# Fitting a minibinder to the surface of HigB

The surface this binder covers combines a strand edge with exposed backbone, neighbouring helices, and a loop bearing a tyrosine. It belongs to the mRNA interferase HigB from Deinococcus. Every structure here is generated by a model, and every effect on binding is computed from those structures, not measured.

Target sequence: MNVIAFKTLQAFAAECPDAEASLAAWYKHVRAAEYRSFADVKADFGSADWVEGFIVFNIGGNKYRLIVSPNFTYKTFFVKHILTHRQYDNWEP

Starting binder, 89 residues: SEEALKAAIKRLAPMLREQLSNIKRFFRMIIKIDGPLAALEEVESSLNELIEIAEEYKDDKAVAYLLRQGKKTKAKVQKVIAEARKRLQ

The two are predicted to dock like this:
């Protein structure tokens, strides 16, 4: 999948540097994969959730939630947010 | 810390290069399948975000180069958006 995440990754690296390795691994894995639907994503990432048109990934164990807007037609994921577990509890789609 | 900031700036140019490449790939996919105006507007929005950050750090030579490339890409995208809007009339 093509991944567009510049602003979110820059802001996150400044605030949560301990997540950088997990984000890089996620990025590398997803770039090498082809997903046709959320079902393909769920098969690859068992903890991933579908929430009101977003895919929510667990990153760094349970420390962070990666909020992604998928466009499967264009094989592109847009990283919208990288949230702590507490920030995710307050997140409104 | 100043050291953390310097390290972040040093990584910025490779990150900008990668993201500009990904935005161009998205744009090419839209063109290939004659995709909708809304998809082209997402390309422009992504470029604006990249340009905004690159402007902040343009004292770095690599970032300044990528800023110029981002603006050139934006001009091409805006031309395609204008053509697409014209077809909707």
């Amino acid at each position: 999948m093509n991944v567009i995440a510049f602003k979110t990754l820059q802001a996150f690296a400044a605030e949560c540097p301990d997540a950088e390795a997990s984000l890089a691994a996620w990025y590398k894995h997803v770039r090498a994969a082809e997903y046709r639907s959320f079902a393909d994503v769920k098969a690859d990432f068992g903890s991933a959730d579908w929430v009101e048109g977003f895919i929510v990934f667990n990153i760094g164990g349970n420390k962070y939630r990666l909020i992604v807007s998928p466009n499967f037609t264009y094989k592109t994921f847009f990283v919208k947010h990288i949230l702590t577990h507490r920030q995710y509890d307050n997140w409104e789609p | 810390s100043e050291e953390a900031l310097k390290a972040a700036i040093k990584r910025l140019a490779p990150m900008l290069r990668e993201q500009l490449s990904n935005i161009k790939r998205f744009f090419r996919m839209i063109i290939k399948i004659d995709g909708p105006l809304a998809a082209l507007e997402e390309v422009e929005s992504s470029l604006n975000e990249l340009i905004e950050i690159a402007e902040e750090y343009k004292d770095d030579k690599a970032v300044a180069y990528l800023l110029r490339q981002g603006k050139k890409t934006k001009a091409k995208v805006q031309k395609v958006i204008a053509e697409a809007r014209k077809r909707l009339q």

The binder lays its first helix along this surface, with support from its second. Each candidate adds mutations to the baseline, the best design so far, and is compared with it. Mutations always refer to the binder, and target residues are marked as HigB's.

## The first helix and the strand edge

What does Pro14Ala do in the first helix? Predicted binding is essentially unchanged. Neither residue keeps a steady contact with HigB. Alanine generally suits a helix better than proline, but no benefit shows here, and the baseline keeps Pro14.

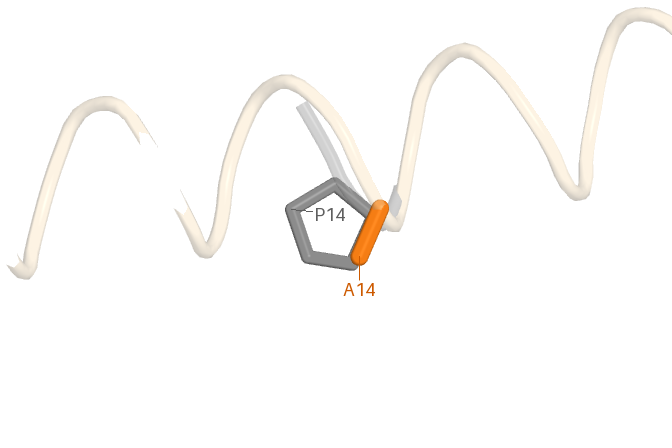
Pro14Ala appears with the old side chain gray and the new one orange; HigB residues, blue in close-ups, are too distant to be drawn here. The close-ups each come from a single predicted structure, whose polar contacts are dashed; the text counts only contacts that most of the models share.

How does Gln19Ile fare, midway along that helix? Predicted affinity falls. Gln19 lies against HigB's Ala5 and Phe6 and hydrogen-bonds to their backbone. An isoleucine side chain cannot make those bonds, which may be why the model finds no reliable placement for this candidate.

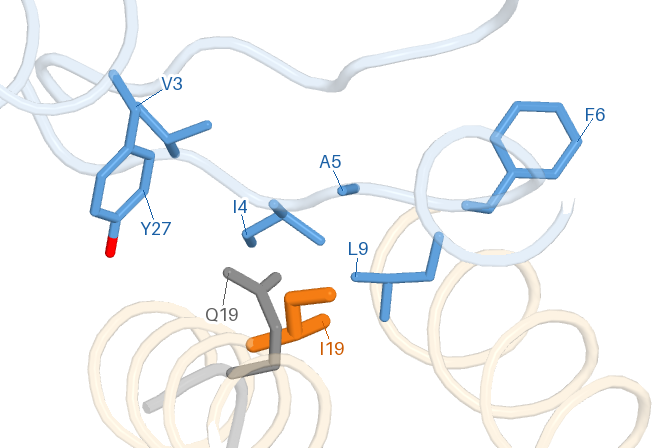
Gln19Ile is shown with HigB's Val3, Ala5 and Phe6.

What happens with Leu16Tyr + Glu18Arg? Predicted binding is greatly reduced, and the binder's position becomes uncertain. In the baseline, Leu16 touches HigB's Phe6, while Glu18 hydrogen-bonds to HigB's Tyr27 and forms a salt bridge with its Arg31. Arginine would turn that attraction into repulsion, though the bulkier tyrosine could also contribute.

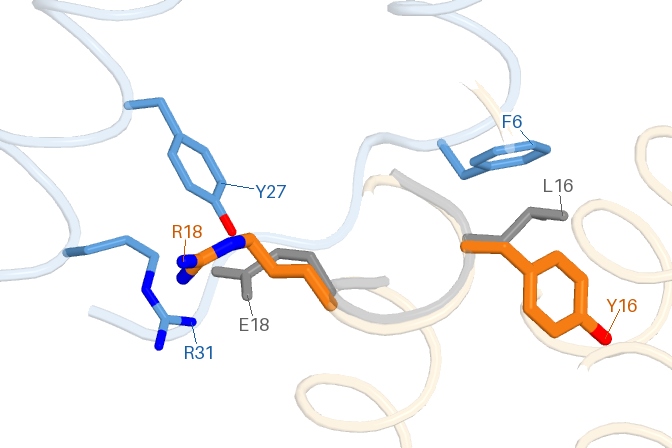
Leu16Tyr + Glu18Arg is overlaid on the baseline pose beside HigB's Phe6, Tyr27 and Arg31.

And Gln19Glu + Phe26Lys + Ile53Phe, spanning both helices? By the model, this candidate is far less likely to bind and has no dependable pose. Phe26 ordinarily sits among HigB's Ile4, Tyr74, Thr76 and Phe78, a largely nonpolar patch where a charge is probably costly. Glutamate also removes a hydrogen-bond donor at 19, and phenylalanine adds bulk near HigB's Phe6, so the effects cannot be separated.

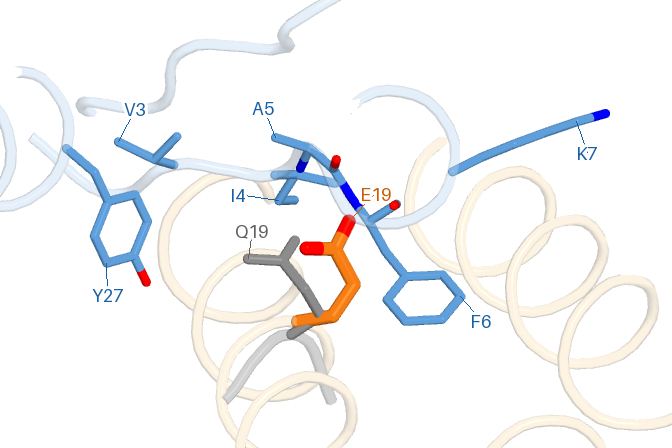
Gln19Glu, superimposed on the baseline pose, appears with HigB's Ala5, Phe6 and Lys7.

Where does Met15Asp + Glu18Leu + Glu42Tyr lead? Predicted affinity drops steeply, with no convincing complex to inspect. Aspartate would bring charge to Met15's contact with HigB's Leu9, and leucine cannot reproduce Glu18's polar bonds. Glu42, on the second helix, only grazes HigB's Phe78, and its replacement's role is unclear.

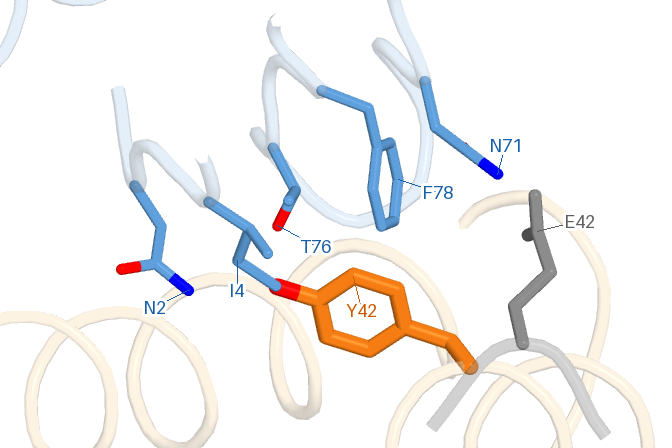
Glu42Tyr is laid onto the baseline pose near HigB's Ile4, Thr76 and Phe78.

What about Met15Glu alone? Predicted binding is sharply reduced. The model cannot place the binder with confidence, but the likely lesson is that HigB's Leu9 suits methionine's oily side chain much better than a carboxylate, which prefers water.

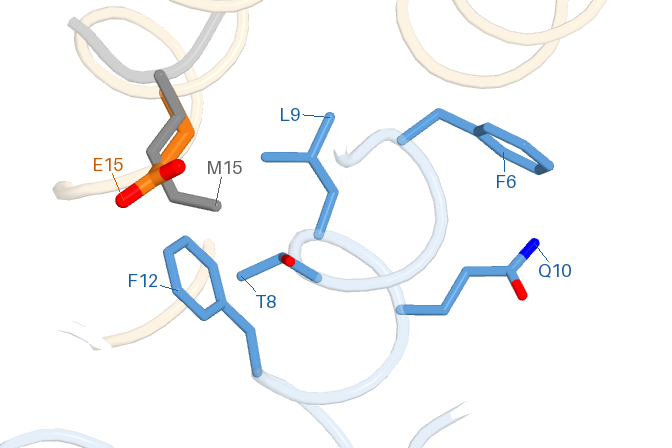
Met15Glu is shown among HigB's Phe6, Leu9 and Phe12.

How does Ile23Glu compare, two turns along? It makes binding far less likely, by the model, and leaves the pose unresolved. Ile23 rests against HigB's Ile4. Glutamate would presumably give up water at this hydrophobic contact without gaining a charged partner.

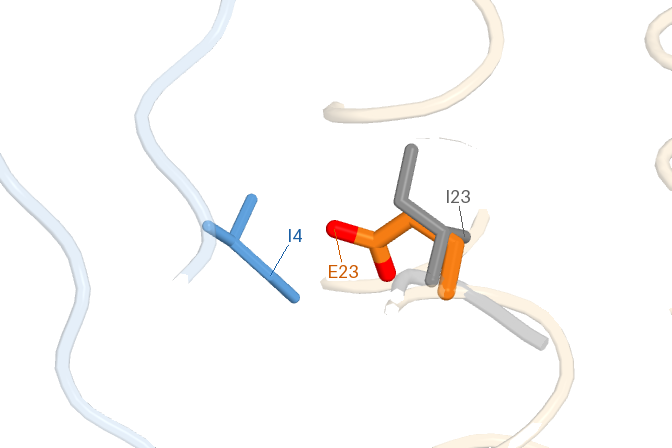
Ile23Glu, overlaid on the baseline pose, appears beside HigB's Ile4.

What does an aromatic ring do in Gln19Tyr? Predicted affinity falls a long way, and no trustworthy placement emerges. Tyrosine can donate a hydrogen bond, but its large, rigid ring probably cannot present that donor to HigB's backbone as glutamine does.

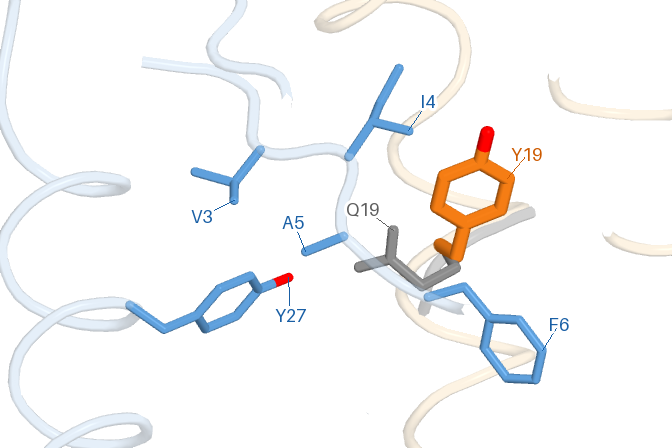
Gln19Tyr is superimposed on the baseline pose with HigB's Ala5, Phe6 and Tyr27.

How does Pro14Lys + Gln19Glu + Ile23Leu turn out? Predicted binding is heavily reduced, and the geometry is uncertain. Glutamate has glutamine's shape but lacks its amide donor, a plausible problem beside HigB's backbone. Leucine's different branching next to HigB's Ile4, or the new charge at 14, could matter too.

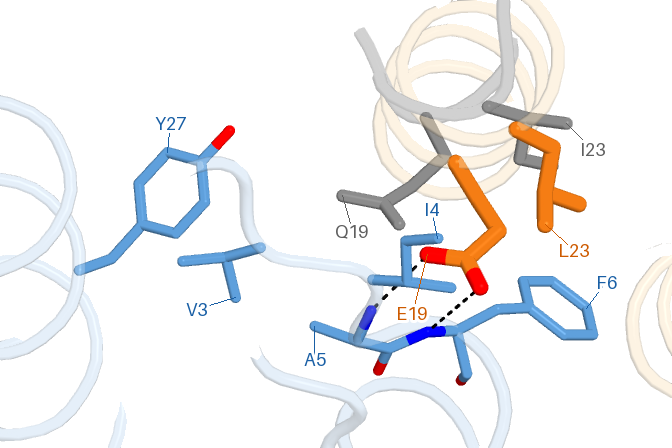
Gln19Glu + Ile23Leu is shown with HigB's Ile4, Ala5 and Phe6.

What follows from Arg11Glu + Ile23Gly? The model rates binding as far less likely and settles on no clear arrangement. Reversing Arg11's charge would break its salt bridge with HigB's Glu20. Glycine removes the side chain that meets HigB's Ile4 and tends to loosen helices. Either change could be responsible.

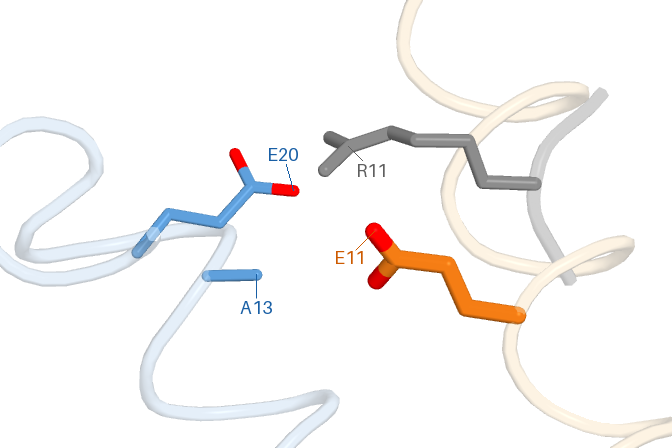
Arg11Glu, laid onto the baseline pose, appears with HigB's Ala13 and Glu20.

And Glu18Asp + Gln19Phe + Arg25Met? Predicted affinity falls sharply, without a reliable pose. Methionine removes a positive charge near HigB's Arg31, but any relief seems outweighed: aspartate may be too short to reach Glu18's partners, and phenylalanine cannot make Gln19's hydrogen bonds. The starting design remains the baseline.

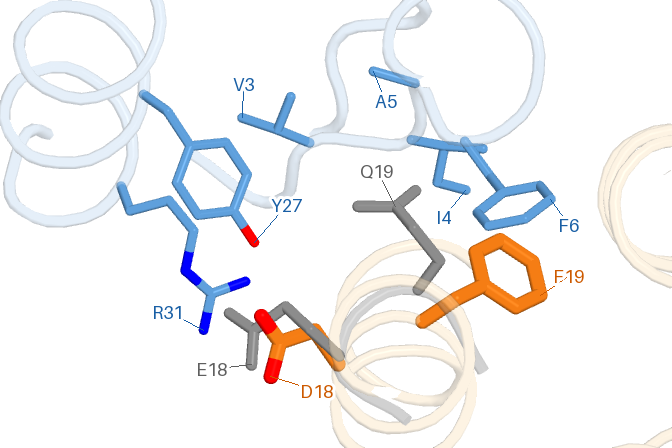
Glu18Asp + Gln19Phe is overlaid on the baseline pose near HigB's Phe6, Tyr27 and Arg31.

## The loop around HigB's Tyr74

What does Ile33Lys do at the end of the first helix? Predicted binding is improved, and this candidate becomes the baseline. Lysine preserves isoleucine's contact with HigB's Tyr74 and adds a hydrogen bond to the backbone of HigB's Thr73. A hydrocarbon stem with a polar tip seems to suit this loop, even though binder Ala39 loses touch with the tyrosine.

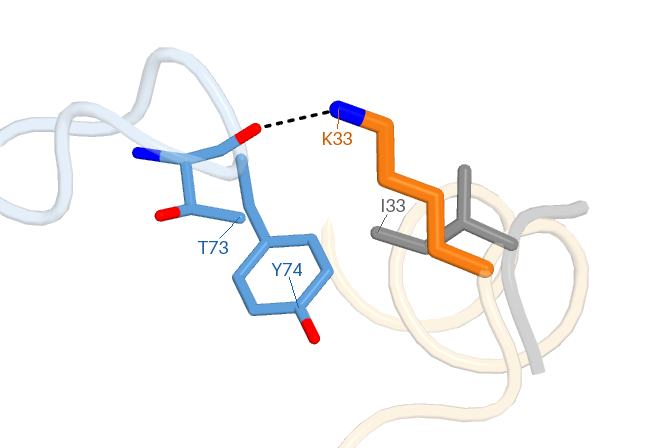
Ile33Lys is shown beside HigB's Thr73 and Tyr74.

How does Lys33Ser + Gly35Ile + Glu49Gln compare with that? Predicted affinity falls, so Lys33 stays. Serine hydrogen-bonds to HigB's Tyr74 but gives up lysine's packing and backbone bond, possibly a poor trade. In the binder's loop, Ile35 loses glycine's faint contact with the same tyrosine, while Gln49 still meets HigB's Lys7.

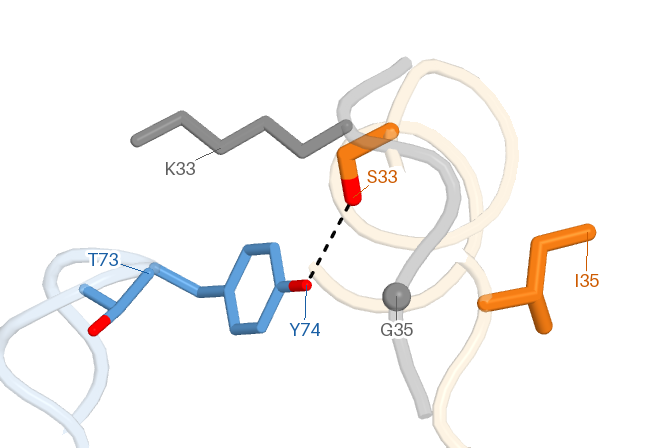
Lys33Ser + Gly35Ile appears with HigB's Thr73 and Tyr74.

What comes of Ala8Arg + Met29Arg, toward opposite ends of the first helix? Predicted affinity rises, and both mutations join the baseline. Arg29 lies against HigB's Tyr74 as methionine does, and also hydrogen-bonds to the backbone of HigB's Tyr74 and Lys75. Arg8 just brushes HigB's Gln10, whereas alanine has no steady partner. The contacts suggest a larger role for Arg29, but neither mutation is tested alone.

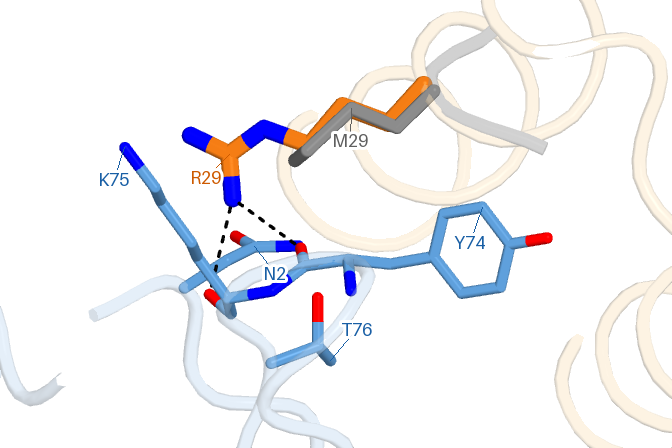
Met29Arg is shown with HigB's Asn2, Tyr74, Lys75 and Thr76.

## The centre of the interface and its flanks

What is the effect of Arg8Ser + Gln19Val? Predicted binding is greatly reduced. Ser8 gains hydrogen bonds to the backbone of HigB's Phe12 and Ala13. Val19 still touches HigB's Phe6, but loses the bonds that Gln19 makes in this baseline to the backbone of HigB's Val3, Ala5 and Phe6. Binder Leu12 and Leu16 also leave that phenylalanine. Given the earlier single mutations at 19, losing glutamine is the likelier cause.

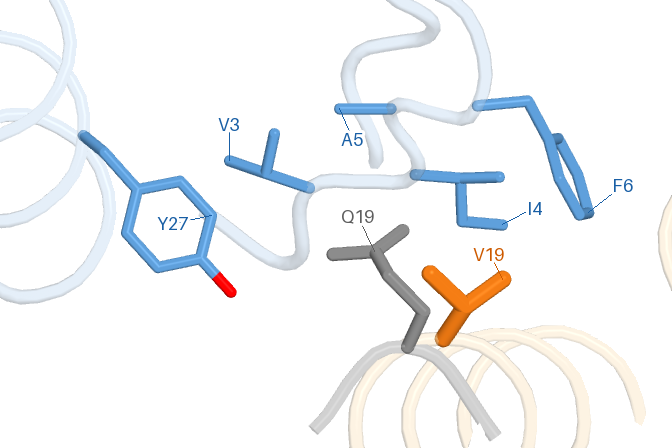
Gln19Val appears alongside HigB's Val3, Ala5 and Phe6.

How does Glu18Ala + Phe26Tyr + Arg29Glu fare? This candidate is far less likely to bind, by the model. Ala18 loses the links to HigB's Tyr27 and Arg31, Glu29 touches HigB's Tyr74 without arginine's backbone bonds, and binder Arg25 loses a hydrogen bond to HigB's Asn2. Tyr26 keeps phenylalanine's neighbours, so the missing polar interactions offer the more natural explanation.

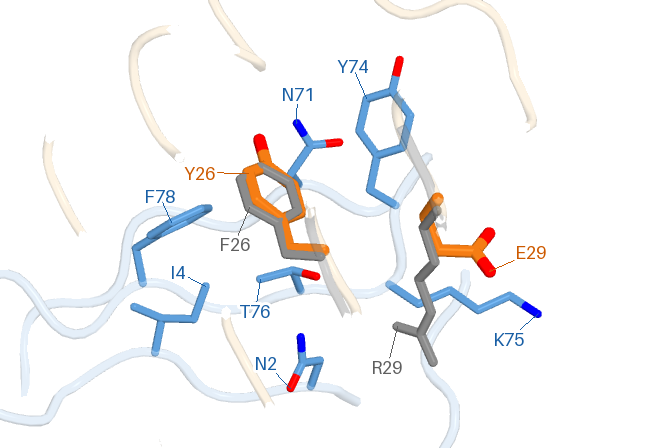
Phe26Tyr + Arg29Glu is shown with HigB's Ile4, Tyr74, Lys75 and Phe78.

What happens with Phe26Leu + Pro36Asp + Ile53Phe? Predicted binding is improved, and all three mutations are carried forward. Leu26 gives up HigB's Ile4 but still meets its Tyr74, Thr76 and Phe78. Phe53 keeps HigB's Phe6 and exchanges its Gln10 for its Leu9 and Ala13, a more hydrophobic setting. Asp36, like proline, only skims HigB's Tyr74.

Elsewhere, binder Arg8 gains a salt bridge with HigB's Glu15, and binder Arg11 reaches HigB's Phe12. Binder Leu12 and Leu16 part from HigB's Phe6, and Gln19 loses its bond to HigB's Val3. The benefit may come from this broader resettling, and no single mutation can be credited.

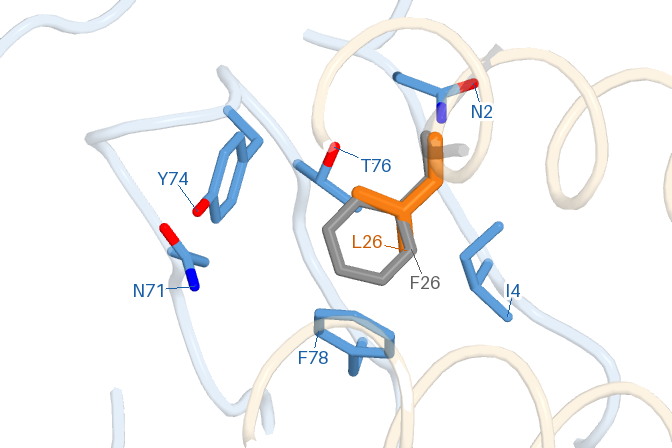
Phe26Leu appears among HigB's Ile4, Tyr74, Thr76 and Phe78.

What do the rings of Ile23Tyr + Lys33Phe change? Predicted affinity falls, and the baseline stands. Tyr23 still meets HigB's Ile4, and Phe33 lies against HigB's Thr73 and Tyr74, as Lys33 now does. Some packing is gained elsewhere, while binder Arg8 loses its salt bridge and binder Glu42 leaves HigB's Phe78. The contacts at the mutated positions do not explain the result.

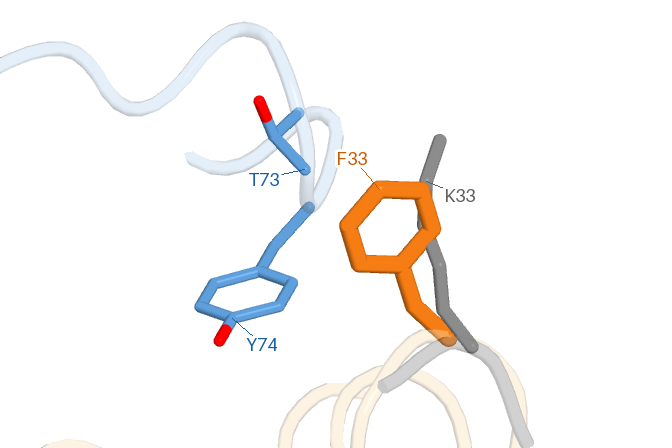
Lys33Phe is shown next to HigB's Thr73 and Tyr74.

Where does Met15Ile + Asp34Leu lead? Predicted binding is sharply reduced, so neither mutation is kept. Ile15 meets HigB's Phe6 in place of its Leu9 and Phe12, and Leu34, in the binder's loop, loses aspartate's hydrogen bond and packing with HigB's Tyr74. Binder Leu12, Leu16 and Gln19 gain contacts, but Arg8 and Arg11 disengage from HigB's Glu15 and Phe12, respectively. Both methionine's reach and aspartate's polarity may matter.

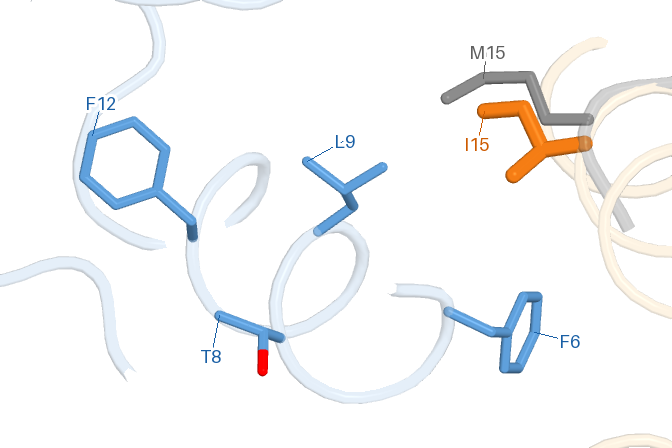
Met15Ile appears with HigB's Phe6, Thr8, Leu9 and Phe12.

## The whole interface

The best design overall carries Ala8Arg + Phe26Leu + Met29Arg + Ile33Lys + Pro36Asp + Ile53Phe. Its predicted binding is greatly improved over the start, and the model is confident in its interface.

Final sequence: SEEALKARIKRLAPMLREQLSNIKRLFRRIIKKDGDLAALEEVESSLNELIEFAEEYKDDKAVAYLLRQGKKTKAKVQKVIAEARKRLQ

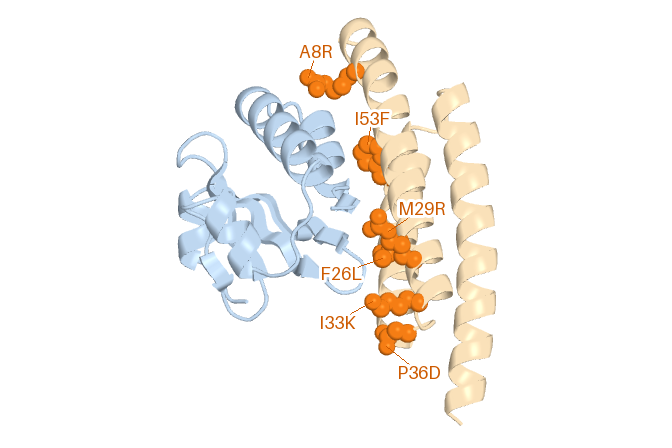
The final complex shows HigB in pale blue and the binder in pale orange, with side chains that differ from the start as orange spheres.

The predictions favor a polar centre on the binder's first helix. Gln19 bonds to the backbone of HigB's Ala5 and Phe6, and every candidate replacing it has lower predicted affinity. Glu18 pairs with HigB's Tyr27 and Arg31, although it is only ever mutated in combination. Asn22, never varied, adds bonds to the strand edge.

Around that centre, the predictions favor hydrophobic side chains: Met15 against HigB's Leu9 and Phe12, Ile23 against its Ile4, Leu26 against its Tyr74, Thr76 and Phe78, and Phe53 against its Phe6, Leu9 and Ala13. Toward the ends, they favor long, positively charged side chains. Binder Arg8 and Arg11 reach HigB's Glu15 and Glu20, while Arg29 and Lys33 lie along its tyrosine loop, where Arg29 and the binder's Asp34 supply hydrogen bonds.

By the model, the clearest things to avoid are acidic residues at binder positions 15 and 23, and branched hydrophobic or aromatic residues at 19. The combined mutations also caution against giving up the polar bonds at 18, 29 and 34.